# Nanobody mutations against an Actinomycetes oxidoreductase

The target is an NAD(P)-dependent oxidoreductase of the SDR family from Actinomycetes, possibly just one domain of it.

Target sequence: MTDAGWPPSGTVLITGGTGALGSEVARWLAGRGVPHLVLTSRTGVAPDGLVEELATLGARVTVAACDVADRDALARVLADVPVDVPLTGIVHAAGLDAPQLLDDVTPQEFSSVLRAKVDGTVHLDELTEGLPLQLFVVF

Starting nanobody: EVQLVESGGGQVETGGSLRLSCQASGSTSSITQLAWFRQRPGKEREFVATISVRGGTTTYGSSVKGRFTISRDNAKSTVYLQMNSLKPEDTAVYYCYAKLVVKQSWGQGTQVTVSS

Computed backbone of the complex, before any changes:
């Protein structure tokens, strides 16, 4: 979060934004005056009270179901960003919110976390190429 | 690929009205939102109004809300901006804008001048 034009003046997309890390980033950005946050998760369900809390901090909030490894789903989330609050930031936090499962994780589960992180980053980079983003952070 | 051509700009007195038009051509079925932006002298380009292609939902910039109306002609791939109660601070180049899924397109702009 070190880009010129702080705070970001439009929409910040937070992948995994309803998880533990993503929701803390969302609270911080809303408190800094970001006007619109798009929070994704695989289910599209936010913790009770999160959306209301962010609205109290002054941010408009959209929660969307999106598997970030699915390029077409990401493209649709980006296409739905309103023109009046254009995309100016990305925080990619999907894929790292379950540390207690690491002791018992199967190879398939581990591969799923890596796909969300690696493929999601590649998709976001490709889909936002040429946009004047003020923020792009990958956790 | 989408091309946008604006028309309808010109000079008008304070309190007057103008209607801008923007004709879209090319791959227009991929457009998800249409909008107007403007660039006032010495300022950066700013949002004026938008209309979603699906559902027809409109949103306006605070400085024009209540005075400007965006609309679309479904049959003609045309978006309009009705500008009423014009003020000198509305003097700007007005640009048509189309948002596609991952791409965008701008028109060349049309000048609107509002005299005292």
């Amino acid at each position: 979060m070190t880009d010129a034009g702080w705070p970001p003046s439009g929409t910040v997309l937070i992948t995994g934004g309803t998880g533990a890390l993503g929701s803390e980033v969302a609270r911080w950005l809303a408190g800094r005056g970001v006007p619109h946050l798009v929070l994704t998760s695989r289910t599209g369900v936010a913790p009770d009270g999160l959306v209301e809390e962010l609205a109290t901090l002054g941010a408009r909030v959209t929660v969307a179901a999106c598997d970030v490894a699915d390029r077409d789903a990401l493209a649709r989330v980006l296409a739905d960003v309103p023109v009046d609050v254009p995309l100016t930031g990305i925080v990619h936090a999907a894929g790292l919110d379950a540390p207690q499962l690491l002791d018992d994780v199967t190879p398939q589960e581990f591969s799923s976390v890596l796909r969300a992180k690696v493929d999601g980053t590649v998709h976001l980079d490709e889909l936002t190429e040429g946009l004047p983003l003020q923020l792009f952070v990958v956790f | 690929e989408v091309q946008l051509v604006e028309s309808g700009g010109g000079q008008v007195e304070t309190g007057g009205s103008l209607r801008l038009s923007c004709q879209a051509s090319g791959s227009t079925s991929s457009i998800t939102q249409l909008a107007w932006f403007r660039q006032r002298p010495g300022k950066e380009r700013e949002f004026v109004a938008t209309i979603s292609v699906r559902g027809g939902t409109t949103t306006y910039g605070s400085s024009v809300k209540g005075r400007f109306t965006i609309s679309r002609d479904n049959a003609k791939s045309t978006v309009y901006l009705q500008m009423n109660s014009l003020k000198p601070e509305d003097t700007a180049v007005y640009y048509c804008y189309a948002k596609l899924v991952v791409k965008q397109s701008w028109g060349q702009g049309t000048q609107v001048t509002v005299s005292s």

The site comprises target residues A75, L78, A79, D80 and L127 in helices, and V81, P82, V83, D84 and L131 in loops. Numbering is sequential along each chain, with no antibody scheme applied.

All structures and binding effects here are predictions drawn from modelled interfaces, not measurements. Each design mutates the parent sequence, meaning the best nanobody so far.

## Design 1: T50Q and Y97R

Nanobody T50, in CDR2, grazes target V83, and Y97, in CDR3, rests against it. What happens with glutamine and arginine in their places?

Result: Predicted affinity decreases, and the parent stays. The model finds no reliable binding arrangement. Long polar or charged side chains may suit the surroundings of a hydrophobic valine poorly, though either mutation could be responsible.

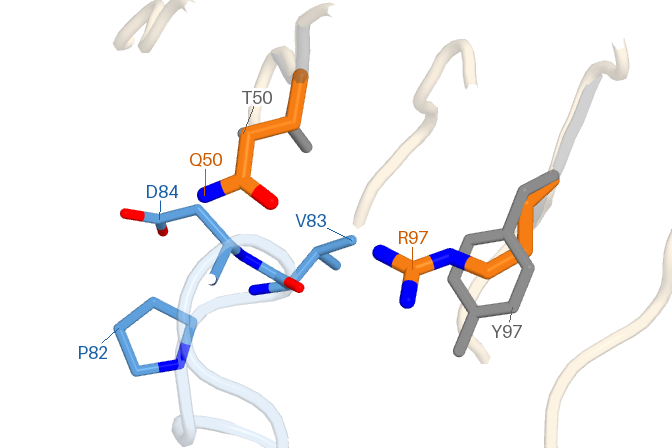
T50Q and Y97R laid onto the parent's pose near target P82, V83 and D84, with old side chains gray, new ones orange and target residues blue. The close-ups each come from a single predicted structure, whose polar contacts are dashed; the description keeps to bonds found in a majority of the models.

## Design 2: Q33W

In CDR1, Q33 hydrogen bonds to the backbone of target V81 and V83 and touches the V83 side chain. How does tryptophan compare?

Result: The model rates this design more likely to bind, and Q33W is carried forward. W33 hydrogen bonds to the target's D80 backbone and lies against P82 and V83. Its broad ring probably covers more nonpolar surface while still offering a hydrogen bond donor.

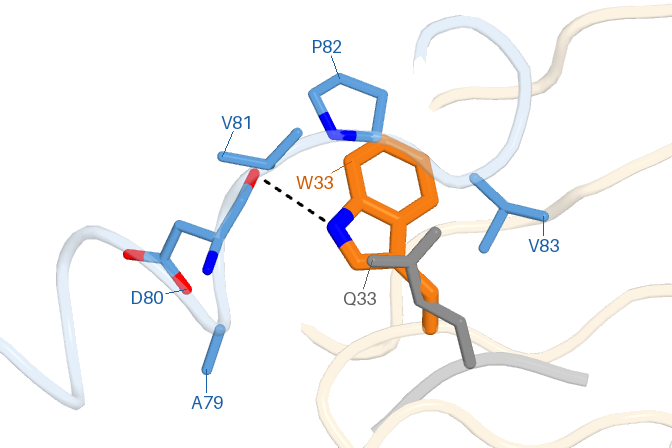
Q33W beside target A79 through V83.

## Design 3: G55N and Y97M

G55, in CDR2, has no consistent contact with the target, while Y97 touches target V83. What do asparagine and methionine do here?

Result: Predicted affinity increases, and both mutations join the parent sequence. N55 makes no consistent contact either, and M97 still meets V83. Nanobody K99 gains a hydrogen bond to target V81's backbone, V102 reaches target L78 and L131, and V101 leaves target A79. Flexible methionine may let CDR3 settle differently, but the gain cannot be assigned to one mutation.

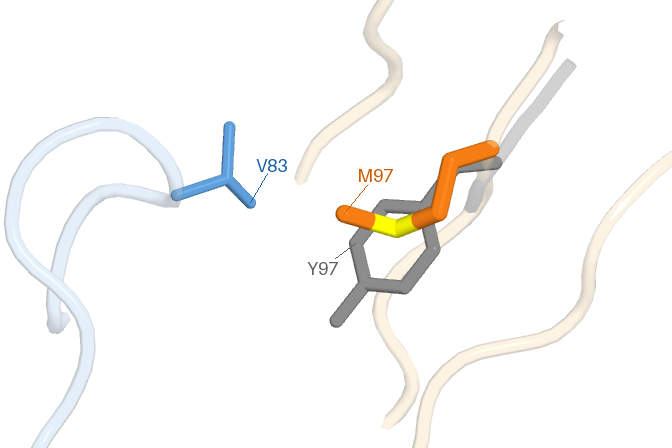
Y97M beside target V83.

## Design 4: K99G

K99, in CDR3, hydrogen bonds to the backbone of target L78, A79 and V81 and contacts V83. What follows from removing its side chain?

Result: Predicted affinity decreases sharply, with no dependable pose, so K99 stays. Lysine's amino group probably anchors the nanobody to backbone carbonyls where the target helix ends, which glycine cannot do.

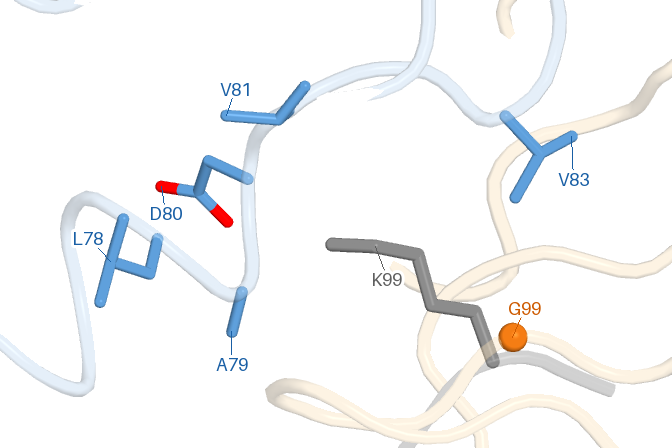
K99G with target L78, A79, D80, V81 and V83.

## Design 5: T32A and W33V

In CDR1, T32 touches target A79 and hydrogen bonds to its backbone. W33 now lies along target D80 through V83, bonding to the backbone of A79, D80 and V81. How do two smaller, nonpolar residues fare?

Result: By the model, the design is far less likely to bind, and the parent is kept. No convincing complex emerges. Losing the tryptophan's broad surface is a plausible cause, though T32A may contribute.

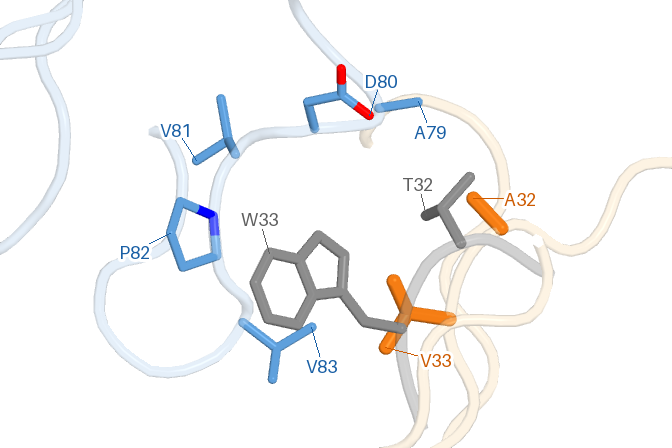
T32A and W33V with target A79 through V83.

## Design 6: M97Y and V102Y

In CDR3, M97 contacts target V83, and V102 sits against target L78 and L131. What if both become tyrosine?

Result: Predicted affinity is about unchanged, and the parent stays. Y97 still touches V83, while Y102 hydrogen bonds to target D72 and contacts A75 and L127. Nanobody K99 and V101 come against target A79, but W33 loses its bonds to the A79 and V81 backbone, and K99 its bond to A79. These gains and losses may cancel.

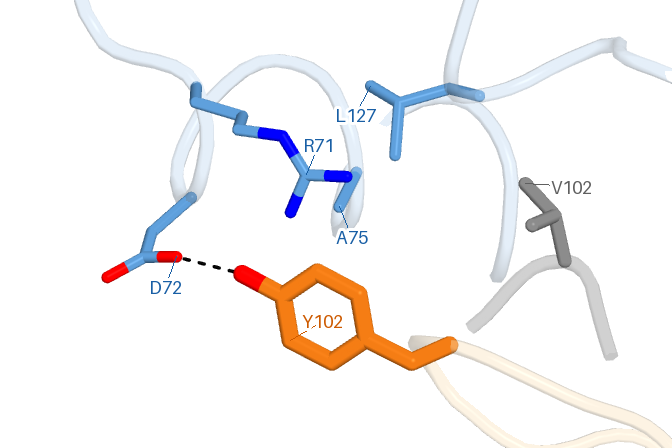
V102Y near target R71, D72, A75 and L127, with the old nanobody laid onto the new pose.

## Design 7: V102Y

V102 nestles against target L78 and L131. What does tyrosine do here when M97 is left in place?

Result: The modelled affinity decreases, so V102 is retained. Y102 touches target L127 instead of those leucines, suggesting that the ring fits poorly where valine sits. Comparison with design 6 hints that the effect depends on the residue at nanobody position 97.

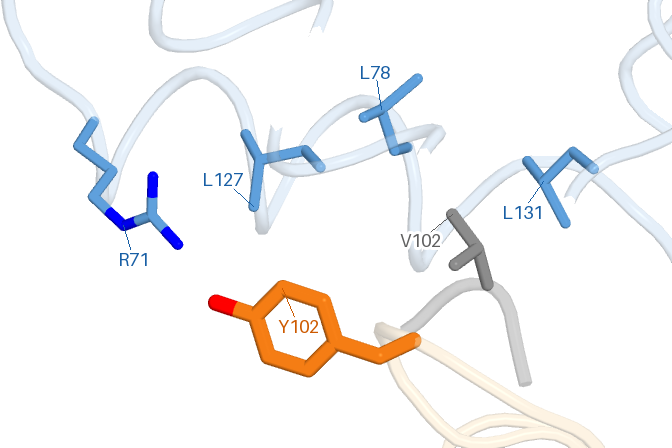
V102Y with target R71, L78, L127 and L131.

## Design 8: M97W

M97 lies against target V83. What is the effect of a larger hydrophobic side chain?

Result: Predicted affinity decreases steeply, and M97 stays. The model cannot place the nanobody with confidence. Methionine and tyrosine can both be accommodated here, so tryptophan's wider, fused rings probably crowd the space around V83.

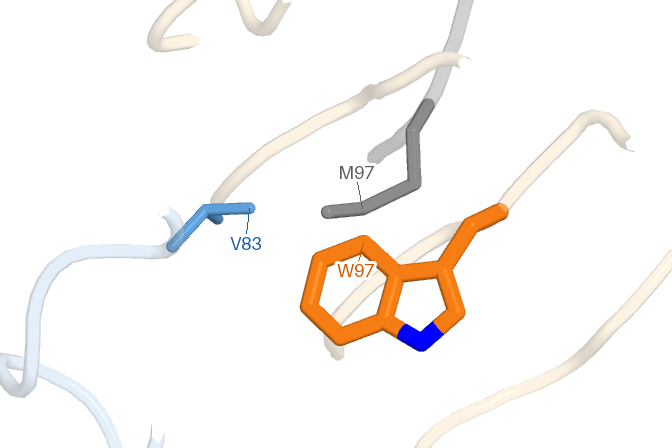
M97W beside target V83.

## Design 9: T32N

T32 contacts target A79 and hydrogen bonds to its backbone. How does another small polar residue, asparagine, compare?

Result: The design is more likely to bind, by the model, and T32N enters the parent sequence. N32 still touches A79 but lacks the hydrogen bond, so the contacts do not explain the gain.

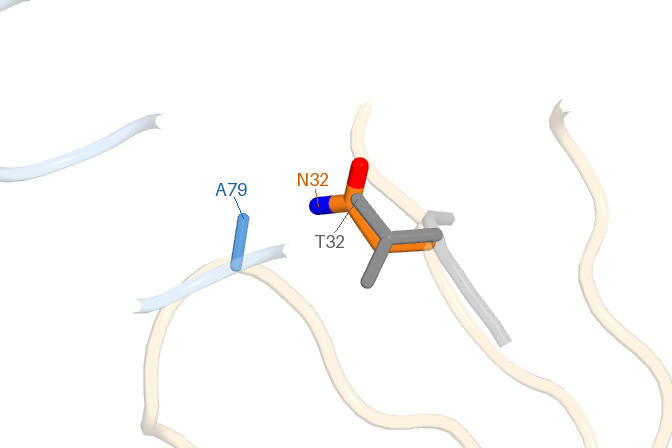
T32N beside target A79.

## Design 10: V102Y

In the parent carrying N32, V102 still meets target L78 and L131. How does tyrosine fare in this background?

Result: There is a large decrease in predicted affinity, and valine stays. Y102 hydrogen bonds to target R71 and touches L127, but again gives up L78 and L131. The new bond apparently does not compensate for valine's fit against those leucines.

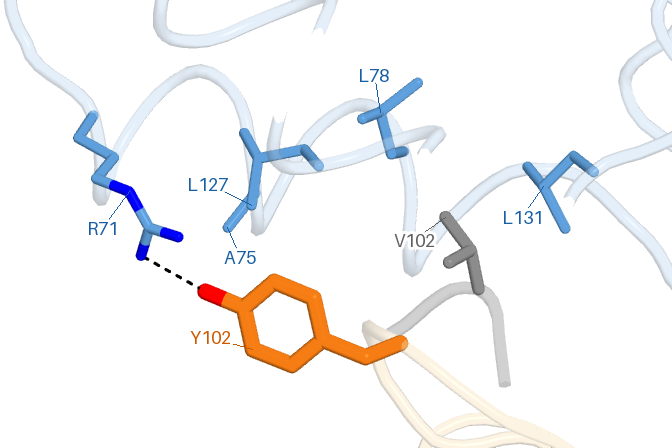
V102Y with target R71, A75, L78, L127 and L131.

## Design 11: W33N

W33 spans target D80 through V83 and hydrogen bonds to the backbone of A79 and V81. What happens with asparagine, which can also donate hydrogen bonds?

Result: The model finds binding much less likely, so W33 is kept. N33 touches only V83, and nanobody K99 loses its bond to target V81. The ring's size and reach seem to matter, consistent with designs 2 and 5.

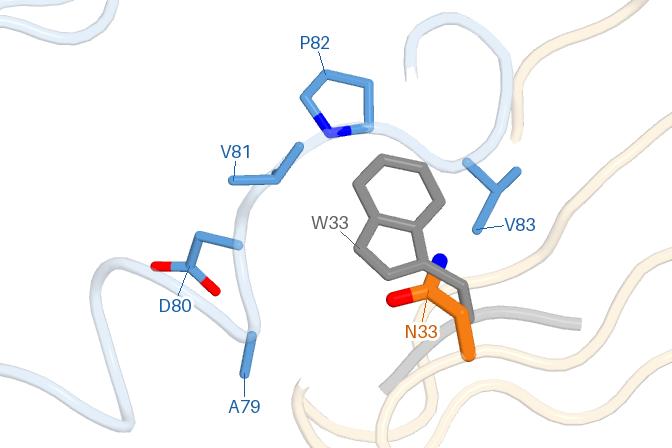
W33N with target A79 through V83.

## Design 12: T50S

T50 makes only glancing contact with target V83 and D84. What changes when serine removes its methyl group?

Result: Predicted affinity stays roughly level, and the parent is retained. S50 still brushes V83, while nanobody framework residue F37 loses contact with that valine. The methyl group appears to contribute little.

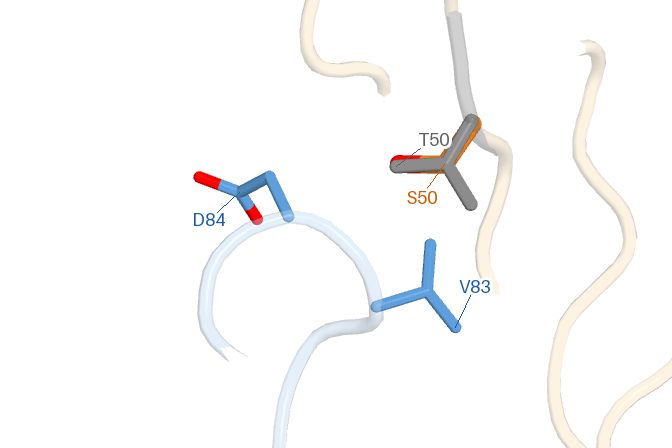
T50S near target V83 and D84.

## Design 13: A35M

A35, in CDR1, touches target V83. How does the longer methionine compare?

Result: A large decrease in affinity is predicted, and A35 stays. No credible pose is found. Alanine probably leaves room for V83 that methionine would fill.

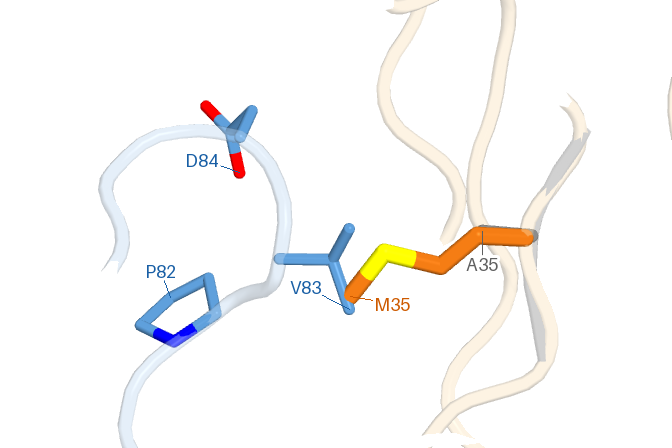
A35M laid onto the parent's pose near target P82, V83 and D84.

## Design 14: N32L and V101L

N32 contacts target A79, and V101, in CDR3, contacts target A75. What does leucine at both positions do?

Result: This design is far less likely to bind, by the model, and neither mutation is kept. Its placement on the target is uncertain. Leucine may fit badly against the helix at either position, but the two effects cannot be separated.

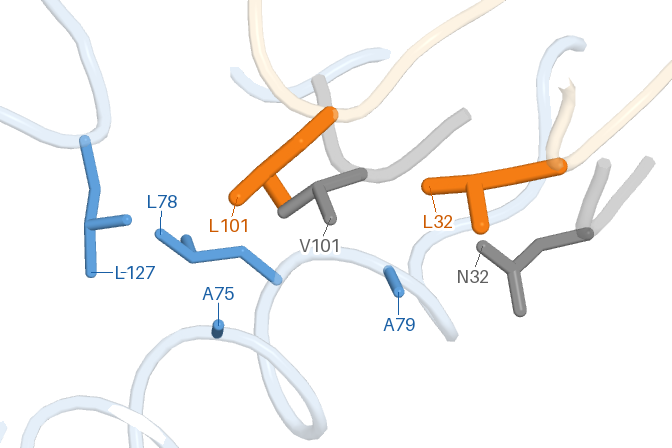
N32L and V101L with target A75, L78, A79 and L127.

## Design 15: K99G and V101N

K99 bonds to the backbone of target L78, A79 and V81 and touches V83, while V101 rests on target A75. What happens with glycine and asparagine?

Result: Predicted affinity decreases greatly, no reliable complex forms in the model, and the parent stays. K99G alone behaves similarly in design 4, so losing the lysine could account for this, leaving the effect of V101N unknown.

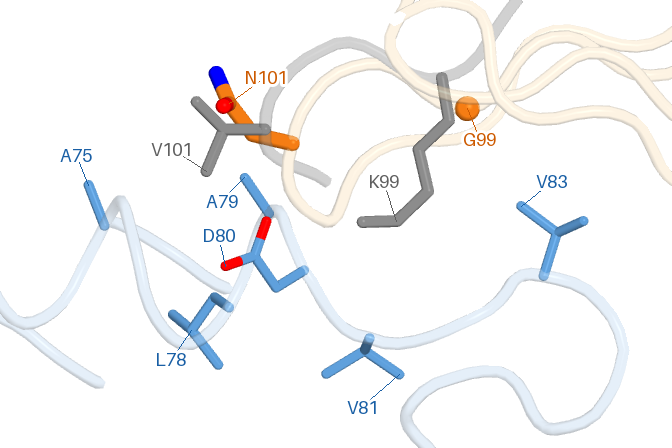
K99G and V101N with target A75, L78 through V81, and V83.

## What the target wants from a binder

Design 9 is the overall best, carrying T32N, Q33W, G55N and Y97M. Its predicted affinity is far higher than the starting nanobody's, and its interface is modelled with moderate confidence.

Final nanobody: EVQLVESGGGQVETGGSLRLSCQASGSTSSINWLAWFRQRPGKEREFVATISVRNGTTTYGSSVKGRFTISRDNAKSTVYLQMNSLKPEDTAVYYCMAKLVVKQSWGQGTQVTVSS

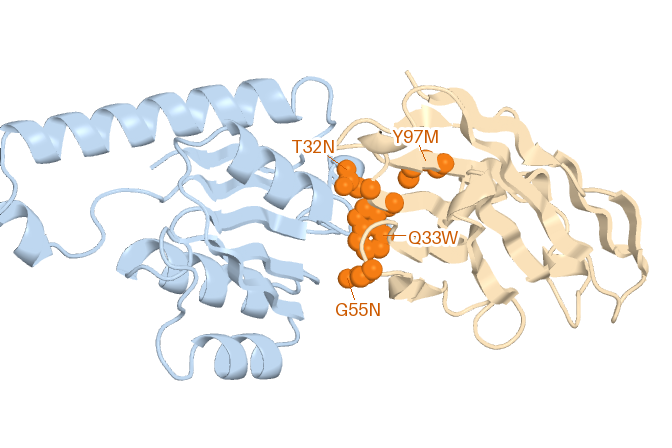
The whole final complex, with the target pale blue, the nanobody pale orange and side chains that differ from the start as orange spheres.

The predictions favor a nonpolar pocket around target V83, lined by nanobody A35, F37, F47 and M97. Position 35 appears to need a small side chain, position 97 accommodates methionine or tyrosine, and position 50 accepts threonine or serine.

They also favor tryptophan at nanobody position 33 and lysine at 99, both bonding to the target backbone where the helix turns into the loop. Along the helix, nanobody N32 suits target A79, V101 meets A75, and compact V102 fits L78 and L131. Nanobody R54 forms a salt bridge with target D80, though no design tests its importance.

In the model, the changes to avoid are shrinking W33, removing the K99 side chain, crowding target V83 with methionine at 35 or tryptophan at 97, and placing tyrosine at 102 alongside M97. The pairs T50Q with Y97R and N32L with V101L are also disfavored.